The target is large ribosomal subunit protein uL16c from Euglena longa.

Target sequence: MLKPKKTKFHKYHRGKIKGKIYDNVNFGEFALQSLEFGWITSKQIEAIRKVITRYSKKGGKLWIRIFPDKPITFRPAETRMGSGKGNVEYWVAVIKPGKIICEISGIPNSISKYCLKIAGYKLPVKTKILYKN

Starting nanobody, numbered sequentially along the chain: QVQLVESGGGLAKPGGSLRLSCVATGTSFRIIAAGWYRQAPGKDRELVAEIFPDGSTEYADSVKGRFTISRDDAKNAVYLQMSDLKSEDTAVYYCNIAVLGGSSYRGDPGEYWGQGTRVTVSS

Computed backbone of the complex, before any changes:
């Protein structure tokens, strides 16, 4: 019977990897991965789509791996009533370090690296480029 | 259609220097990425150096600090300055450029390779 009894030592490292995820390139040849926790707005997602479309044509494909499902609301400070709902001002995707933001294929390798670099500049988090190998 | 003209290869002694040149000619294109790859006998082709329009570069670990890539967009030229050459640098070196067509920034991407330039470093 296989059991995890060998771990009598219970020294937990204080959350050094807490909030980090391990994600893999699933669809494309190149991917853009976040190195930081952050919020990425739907506007920023459209900005990276626009950048990548500029460098792709009929053969290029883009997969967005994040979705802005978190509403950000604002309630004016002059409103002290408890139960009033704020209006949704914008939507964000909540991103942990290690999350793949997007993937691409069908674009020459050198151009893929460059367009993902430019796309990374449109984002509020540090990123790196991954290769599916 | 784009054509590449490579030059600058040949024989060198260990510790010596060579400068490879690659000039792209043709109509209605813009260079997006340019670089050099090399292939030693019995080995796979590997990236040596690459340069992008913003001046950023990538180098293979084995050549960092010894090789410098540069580009001159007015001449559509890419250069590889090789210094402190080692026998392990012996290979055929290939220029690689990736372009967009010249009618707009949304032209189809294209990729071109040079015919290869032999570099021999012998002790």
């Amino acid at each position: 019977m296989l059991k995890p009894k060998k771990t009598k030592f219970h020294k937990y490292h204080r959350g050094k990897i807490k909030g980090k995820i391990y994600d893999n390139v699933n669809f494309g040849e190149f991917a853009l991965q976040s190195l930081e926790f952050g919020w990425i707005t739907s506007k920023q997602i459209e900005a990276i789509r626009k950048v990548i479309t500029r460098y792709s044509k009929k053969g290029g494909k883009l997969w967005i791996r994040i979705f802005p499902d978190k509403p950000i609301t604002f309630r004016p400070a002059e409103t002290r009533m408890g139960s009033g709902k704020g209006n949704v001002e914008y939507w964000v995707a909540v991103i942990k370090p290690g999350k793949i933001i997007c993937e691409i294929s069908g674009i020459p390798n050198s151009i893929s690296k460059y367009c993902l670099k430019i796309a990374g500049y449109k984002l509020p988090v540090k990123t790196k480029i991954l290769y599916k190998n | 259609q784009v054509q590449l003209v490579e030059s600058g290869g040949g024989l060198a002694k260990p510790g010596g220097s060579l400068r490879l040149s690659c000039v792209a000619t043709g109509t209605s294109f813009r260079i997006i990425a340019a670089g050099w790859y090399r292939q030693a006998p019995g080995k796979d082709r590997e990236l040596v150096a690459e340069i992008f329009p913003d001046g950023s570069t990538e180098y293979a670990d084995s050549v960092k600090g010894r090789f410098t890539i540069s580009r001159d967009d007015a001449k559509n030229a890419v250069y590889l300055q090789m210094s402190d050459l080692k026998s392990e640098d012996t290979a055929v070196y290939y220029c690689n450029i990736a372009v967009l067509g010249g009618s707009s920034y949304r032209g189809d991407p294209g990729e071109y390779w040079g015919q290869g330039t032999r570099v021999t470093v012998s002790s």

Every structure and effect described here comes from computational prediction, and none has been measured.

What happens when the nanobody's Ala98, in CDR3, changes to Gly? Predicted affinity increases. The alanine rests against the target's Ile111, whereas the glycine only grazes that residue and its helix neighbor Ser110. Less contact is not an obvious gain, but removing a methyl group may let the loop settle more comfortably against the helix. This candidate becomes the parent, the design on which further changes are made.

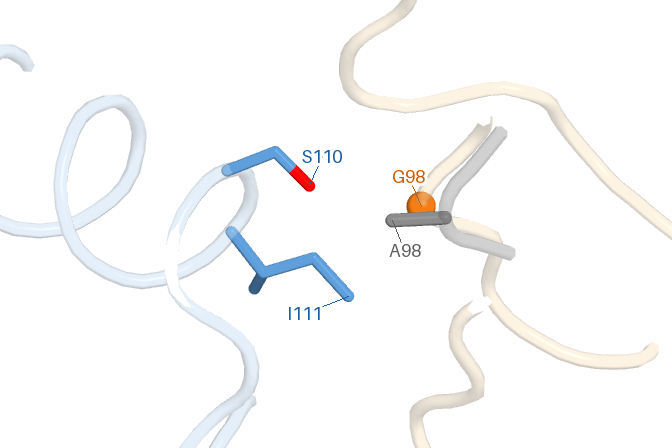
Ala98 to Gly beside the target's Ser110 and Ile111, with the old side chain in gray, the new one in orange and target residues in blue. Dashes in these pictures mark polar contacts in a single prediction; the description keeps to bonds found in a majority of the models.

How does the nanobody fare with Asp54 to Glu in CDR2 and Pro109 to Val in CDR3? Predicted binding is about the same. Valine keeps the proline's contact with the target's Pro108 and adds Tyr55 and Ile111, while position 54 stays at the fringe of the interface with either acid. The extra hydrophobic contact brings no net benefit in this pairing, and the parent stays.

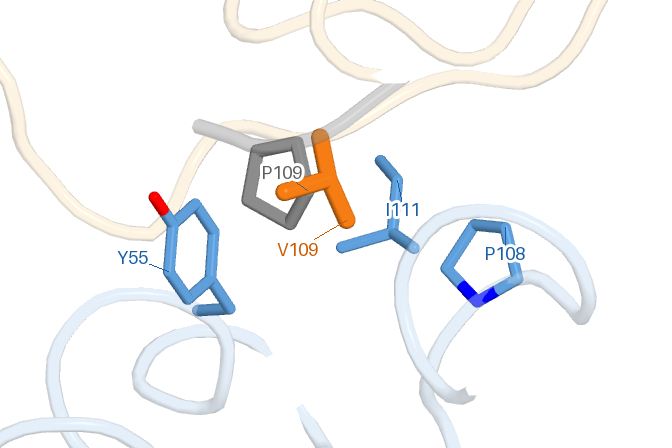
Pro109 to Val, with the target's Tyr55, Pro108 and Ile111.

What about Asp54 to Glu together with Glu58 to Asp, both in CDR2? Again, predicted affinity hardly moves. Glu54 only brushes the target's Tyr114, Lys117 and Tyr121, and neither acid at binder position 58 holds a steady contact. Swapping the lengths of two loosely engaged side chains preserves the charge and seems to alter little else. Neither change is kept.

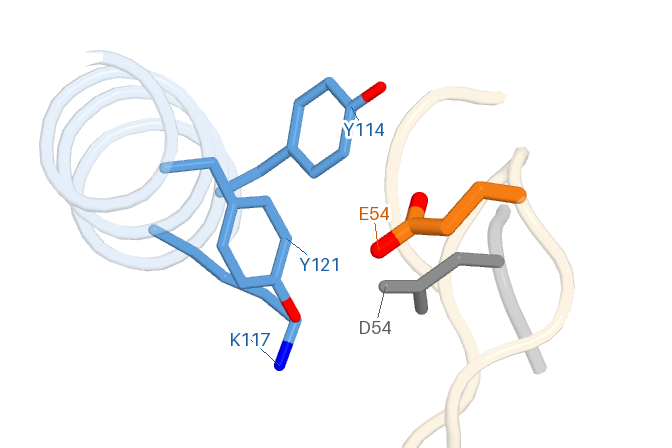
Asp54 to Glu, with the target's Tyr114, Lys117 and Tyr121.

And if Asp54 to Glu comes with its CDR2 neighbor, Pro53 to Arg? This candidate is a better predicted binder. Arginine lies against the target's Tyr114, as proline did, but Glu54 now packs against Ile118 and Tyr121 and hydrogen-bonds to the latter. The target's Lys117 also trades a hydrogen bond from the binder's Ser56 for a salt bridge with Glu58.

Glu54 made no such contacts in the earlier pairings, so replacing the rigid proline may free the loop to position it. Neither change can take sole credit, and both pass into the new parent.

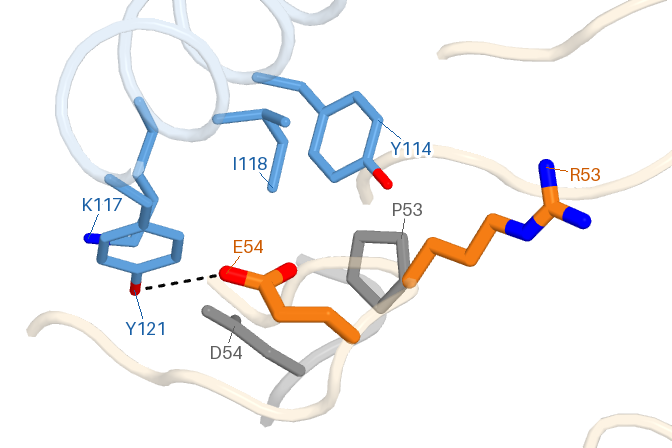
Pro53 to Arg and Asp54 to Glu, with the target's Tyr114, Lys117, Ile118 and Tyr121.

What comes of Ala33 to Asn in CDR1 and Asp108 to Tyr in CDR3? Predicted affinity falls sharply, and the model no longer places the nanobody with confidence. In the parent, Ala33 sits against the target's Ser110 and Asp108 forms a salt bridge with the target's Lys58. Asparagine may crowd a snug spot, and tyrosine gives up the negative charge. Either could be responsible, and both are dropped.

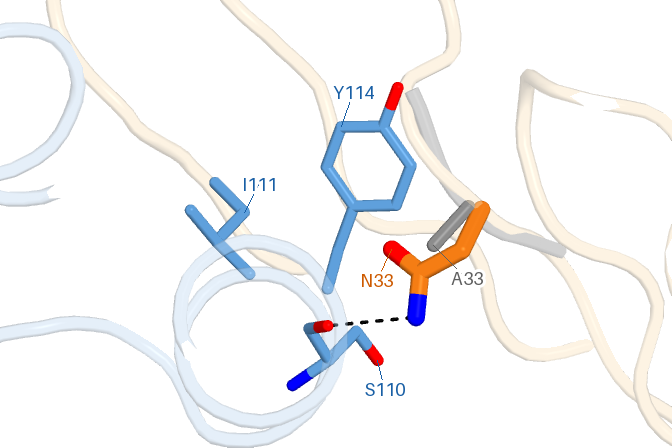
Ala33 to Asn, with the target's Ser110, Ile111 and Tyr114.

How do Ile32 to Leu in CDR1 and Gly110 to Ala in CDR3 affect the complex? Together they are predicted to improve binding. Isoleucine contacts the target's Tyr114, while leucine reaches Tyr55 and Ile111 as well, and the binder's Pro109 also comes to rest on Ile111. Ala110, like the glycine before it, only skims the surface.

Leucine branches farther from the backbone than isoleucine, which plausibly helps it span this hydrophobic patch, though the two changes are not separated here. The candidate takes over as parent.

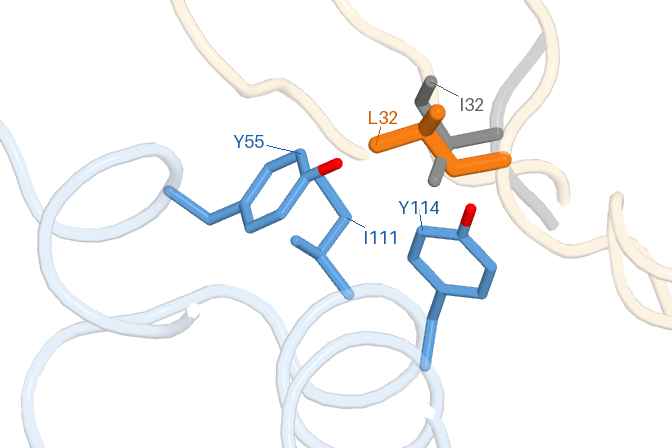
Ile32 to Leu, with the target's Tyr55, Ile111 and Tyr114.

What does changing the nanobody's Glu111 to Trp, in CDR3, do? The result is a far poorer predicted binder, with no reliable binding pose. The glutamate lies against the target's Pro108 and hydrogen-bonds to both the backbone and the side chain of Ser110. A carboxylate suits this spot near the start of a helix, where backbone NH groups lack partners. Tryptophan cannot accept those bonds and is much bulkier, which probably explains the loss. Glu111 stays.

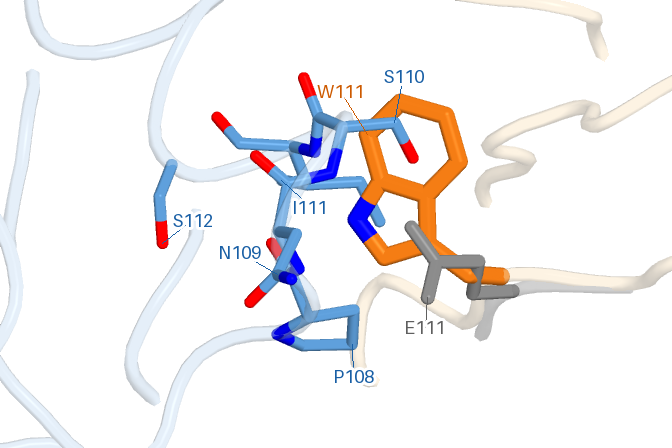
Glu111 to Trp, laid onto the parent's pose, with the target's Pro108, Asn109, Ser110, Ile111 and Ser112.

What if CDR3 takes Arg106 to Asp and returns Ala110 to Gly? Predicted affinity is essentially unchanged. Neither residue at position 106 engages the target steadily, and the binder's position 110 remains marginal. Since the alanine can go at no evident cost here, Leu32 looks the likelier source of the earlier gain. The parent is retained.

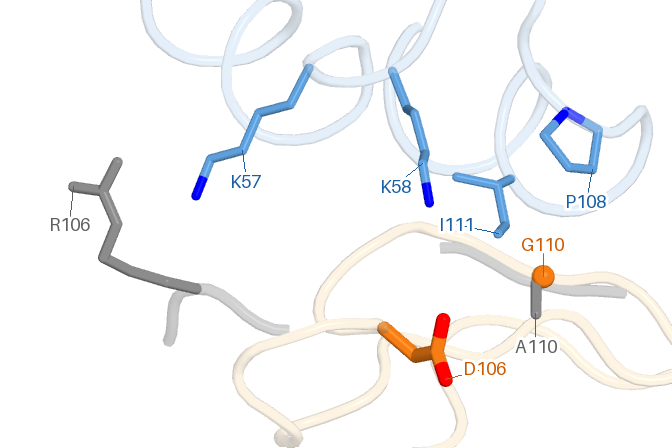
Arg106 to Asp and Ala110 to Gly, with the target's Lys57, Lys58, Pro108 and Ile111.

Where do Glu54 to Leu in CDR2 and Val99 to Ile in CDR3 lead? Predicted affinity decreases. Leucine still lies against the target's Ile118 and Tyr121, but it cannot hydrogen-bond to the tyrosine, and it removes a negative charge from a lysine-rich surface. Position 99 makes only glancing contact with the target's Ile111 either way. That points toward position 54 as the cause, without proving it, and the pair is set aside.

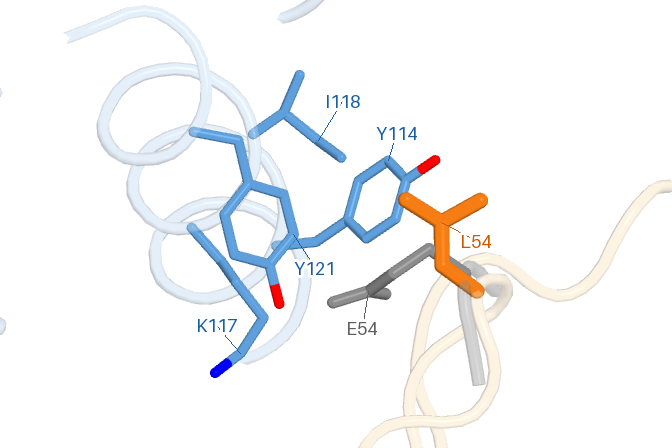
Glu54 to Leu, with the target's Tyr114, Lys117, Ile118 and Tyr121.

How does CDR2 respond to Phe52 to Ile and Ser56 to Val? Predicted affinity is much lower. The phenylalanine ring spans the target's Lys113, Tyr114 and Lys117, and isoleucine loses Lys113. Valine meets Tyr121, where serine met Lys117.

The disturbance spreads: the binder's Glu50 stops packing against Lys113, Arg53 leaves Tyr114, and Ala33 moves from the target's Ser110 to Tyr114. A broad, flat ring may be what seats this loop on the helix, although Val56 could share the blame. Both changes are discarded.

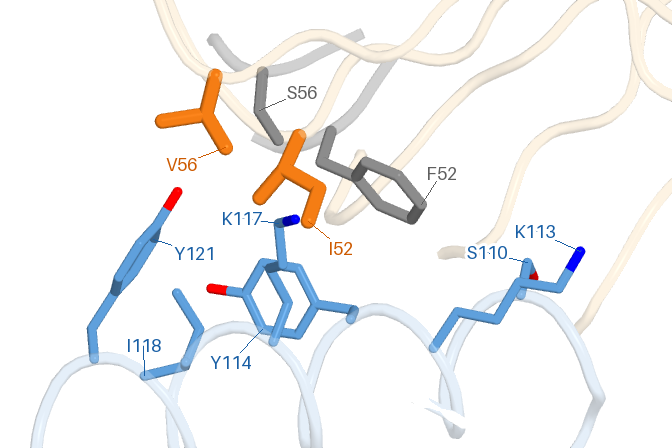
Phe52 to Ile and Ser56 to Val, with the target's Ser110, Lys113, Tyr114, Lys117, Ile118 and Tyr121.

What does Arg106 to Asp do by itself? Binding is predicted to stay about level. The arginine has no stable partner, and the aspartate forms a salt bridge with the target's Lys57. An ion pair on an exposed, flexible loop competes with water, which may be why this one adds nothing discernible. The parent keeps Arg106.

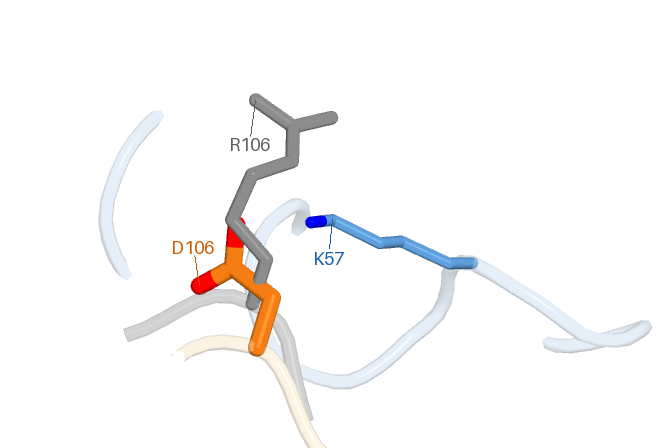
Arg106 to Asp, with the target's Lys57.

What follows from Ser56 to Gln and Glu58 to Arg in CDR2? The pair is predicted to impair binding. Both original residues engage the target's Lys117, serine by packing and glutamate through a salt bridge. Glutamine only brushes that lysine, and arginine makes just a faint contact with Tyr131. The binder's Glu54 shifts toward Tyr114 and Lys117, giving up Ile118 and its hydrogen bond to Tyr121. Putting a positive charge beside a lysine is a plausible cost, and neither change is adopted.

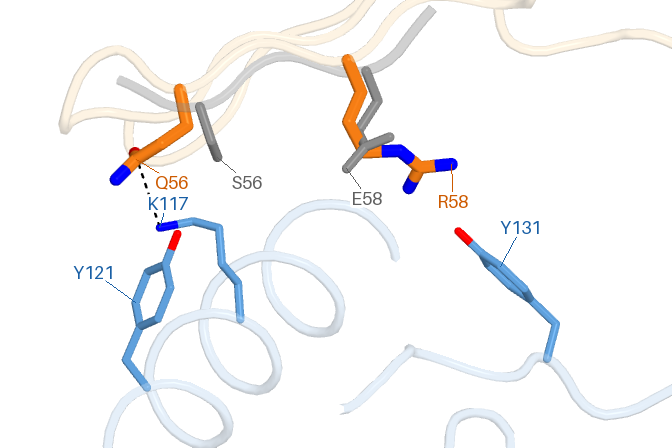
Ser56 to Gln and Glu58 to Arg, with the target's Lys117, Tyr121 and Tyr131.

What is the effect of Gly101 to Phe in CDR3? Predicted affinity holds roughly steady. Neither residue makes lasting contact with the target. Elsewhere, the binder's Arg106 gains hydrogen bonds to the target's backbone at Thr53 and Ser56, and Asp108 meets the target's Lys57, while framework residue Tyr37 loses its hydrogen bond to Lys113. These shifts may offset one another, and the parent stands.

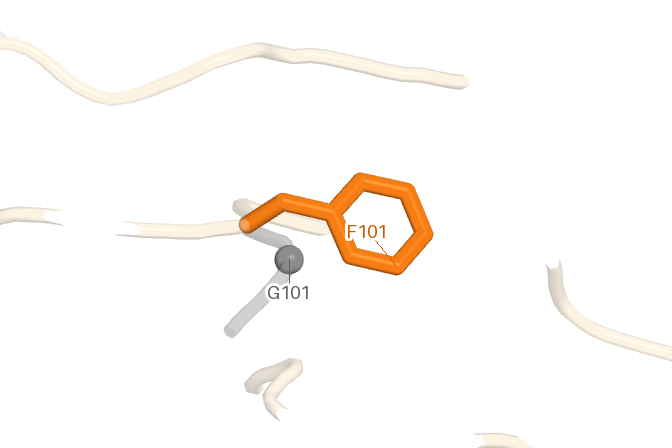
Gly101 to Phe, with no target residue close enough to be drawn.

How does a candidate with Leu32 to Gln in CDR1 and Glu54 to Asp in CDR2 compare? It is a poorer predicted binder. Glutamine keeps leucine's contacts with the target's Tyr55, Ile111 and Tyr114, and even adds a hydrogen bond to Tyr55. The shorter Asp54 engages Tyr114 and no longer reaches Ile118 or Tyr121. Burying a polar amide in a hydrophobic patch could be costly, as could the lost reach, so the cause remains open. Leu32 and Glu54 stay.

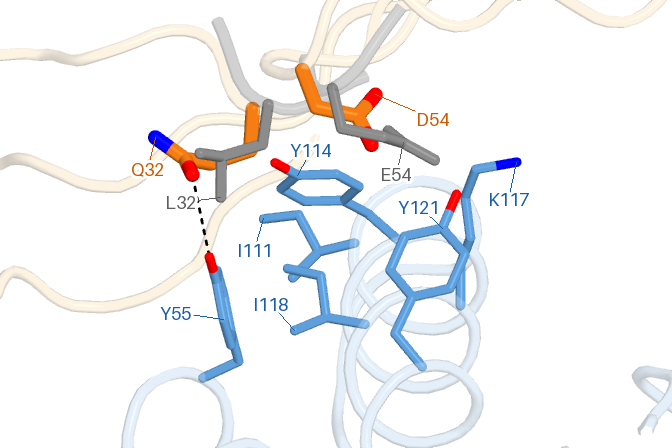
Leu32 to Gln and Glu54 to Asp, with the target's Tyr55, Ile111, Tyr114, Lys117, Ile118 and Tyr121.

What about Leu32 to Ala in CDR1 with Arg53 to Tyr in CDR2? Predicted affinity drops steeply. Alanine touches the target's Tyr114 but falls short of Tyr55 and Ile111. The binder's new tyrosine rests on Tyr114 as arginine did, while Glu50 loses its packing against Lys113 and Glu54 loses Ile118. Leaving the hydrophobic patch unfilled is a likely contributor, though the new ring may also displace CDR2. The candidate is rejected.

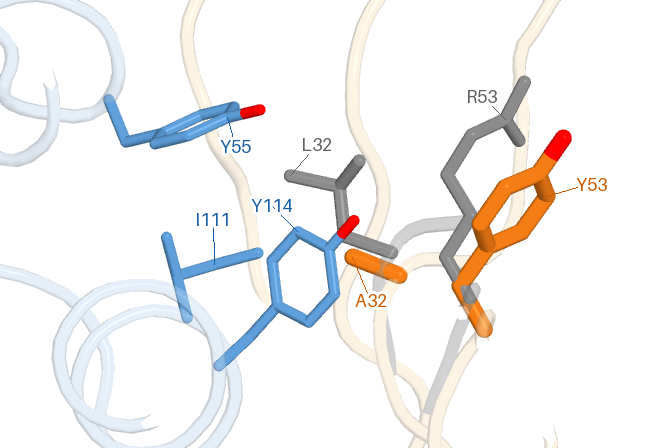
Leu32 to Ala and Arg53 to Tyr, with the target's Tyr55, Ile111 and Tyr114.

What happens with Ser56 to Ile in CDR2 and Leu100 to Gly in CDR3? Predicted affinity is lower. Glycine forfeits leucine's contact with the target's Tyr55. Isoleucine sits against Tyr121 instead of Lys117, and the binder's Glu54 moves from Tyr121 to Tyr114. A larger residue at position 56 may push the glutamate aside, as glutamine seemed to, but the missing leucine could matter as much. Neither change is carried forward.

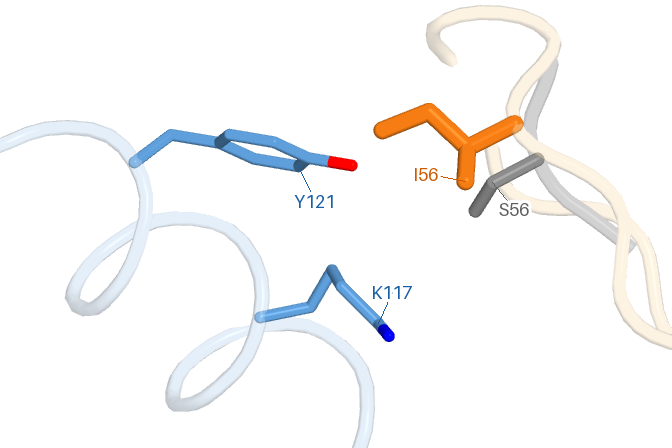
Ser56 to Ile, with the target's Lys117 and Tyr121.

The best design overall is therefore the standing parent, which carries Ile32 to Leu, Pro53 to Arg, Asp54 to Glu, Ala98 to Gly and Gly110 to Ala. Its interface is confidently modelled, and its predicted affinity is far higher than that of the starting nanobody.

Its sequence is: QVQLVESGGGLAKPGGSLRLSCVATGTSFRILAAGWYRQAPGKDRELVAEIFREGSTEYADSVKGRFTISRDDAKNAVYLQMSDLKSEDTAVYYCNIGVLGGSSYRGDPAEYWGQGTRVTVSS

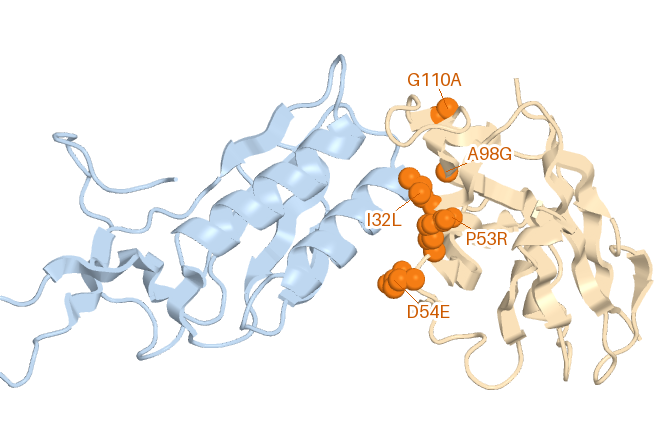
The whole final complex, with the target in pale blue, the binder in pale orange and the side chains that differ from the start as orange spheres.

For this target, the predictions favor a binder that follows the helix from Ser110 to Tyr121 and covers the adjoining Tyr55. The hydrophobic patch of Tyr55, Ile111 and Tyr114 appears to want aliphatic side chains, supplied by the nanobody's Leu32 with help from Leu100 and Pro109. An aromatic ring at binder position 52 lies across Lys113, Tyr114 and Lys117, while Glu50 and Glu58 pair with those two lysines.

Hydrogen-bond acceptors suit both ends of this stretch: the binder's Glu111 at the target's Ser110, and Glu54, alongside Arg53, at Tyr121. Small residues are favored where the nanobody comes close, as glycine at 98 shows directly and Ala33 and Ser56 suggest.

The predictions argue most directly against replacing Glu111 with a bulky aromatic. Paired changes also caution against shrinking Leu32 or making it polar, removing the Phe52 ring, enlarging Ala33 or Ser56, and stripping the acids that face the target's lysines and Tyr121. At binder positions 101 and 106, the added bulk and reversed charge tried here bring no predicted gain.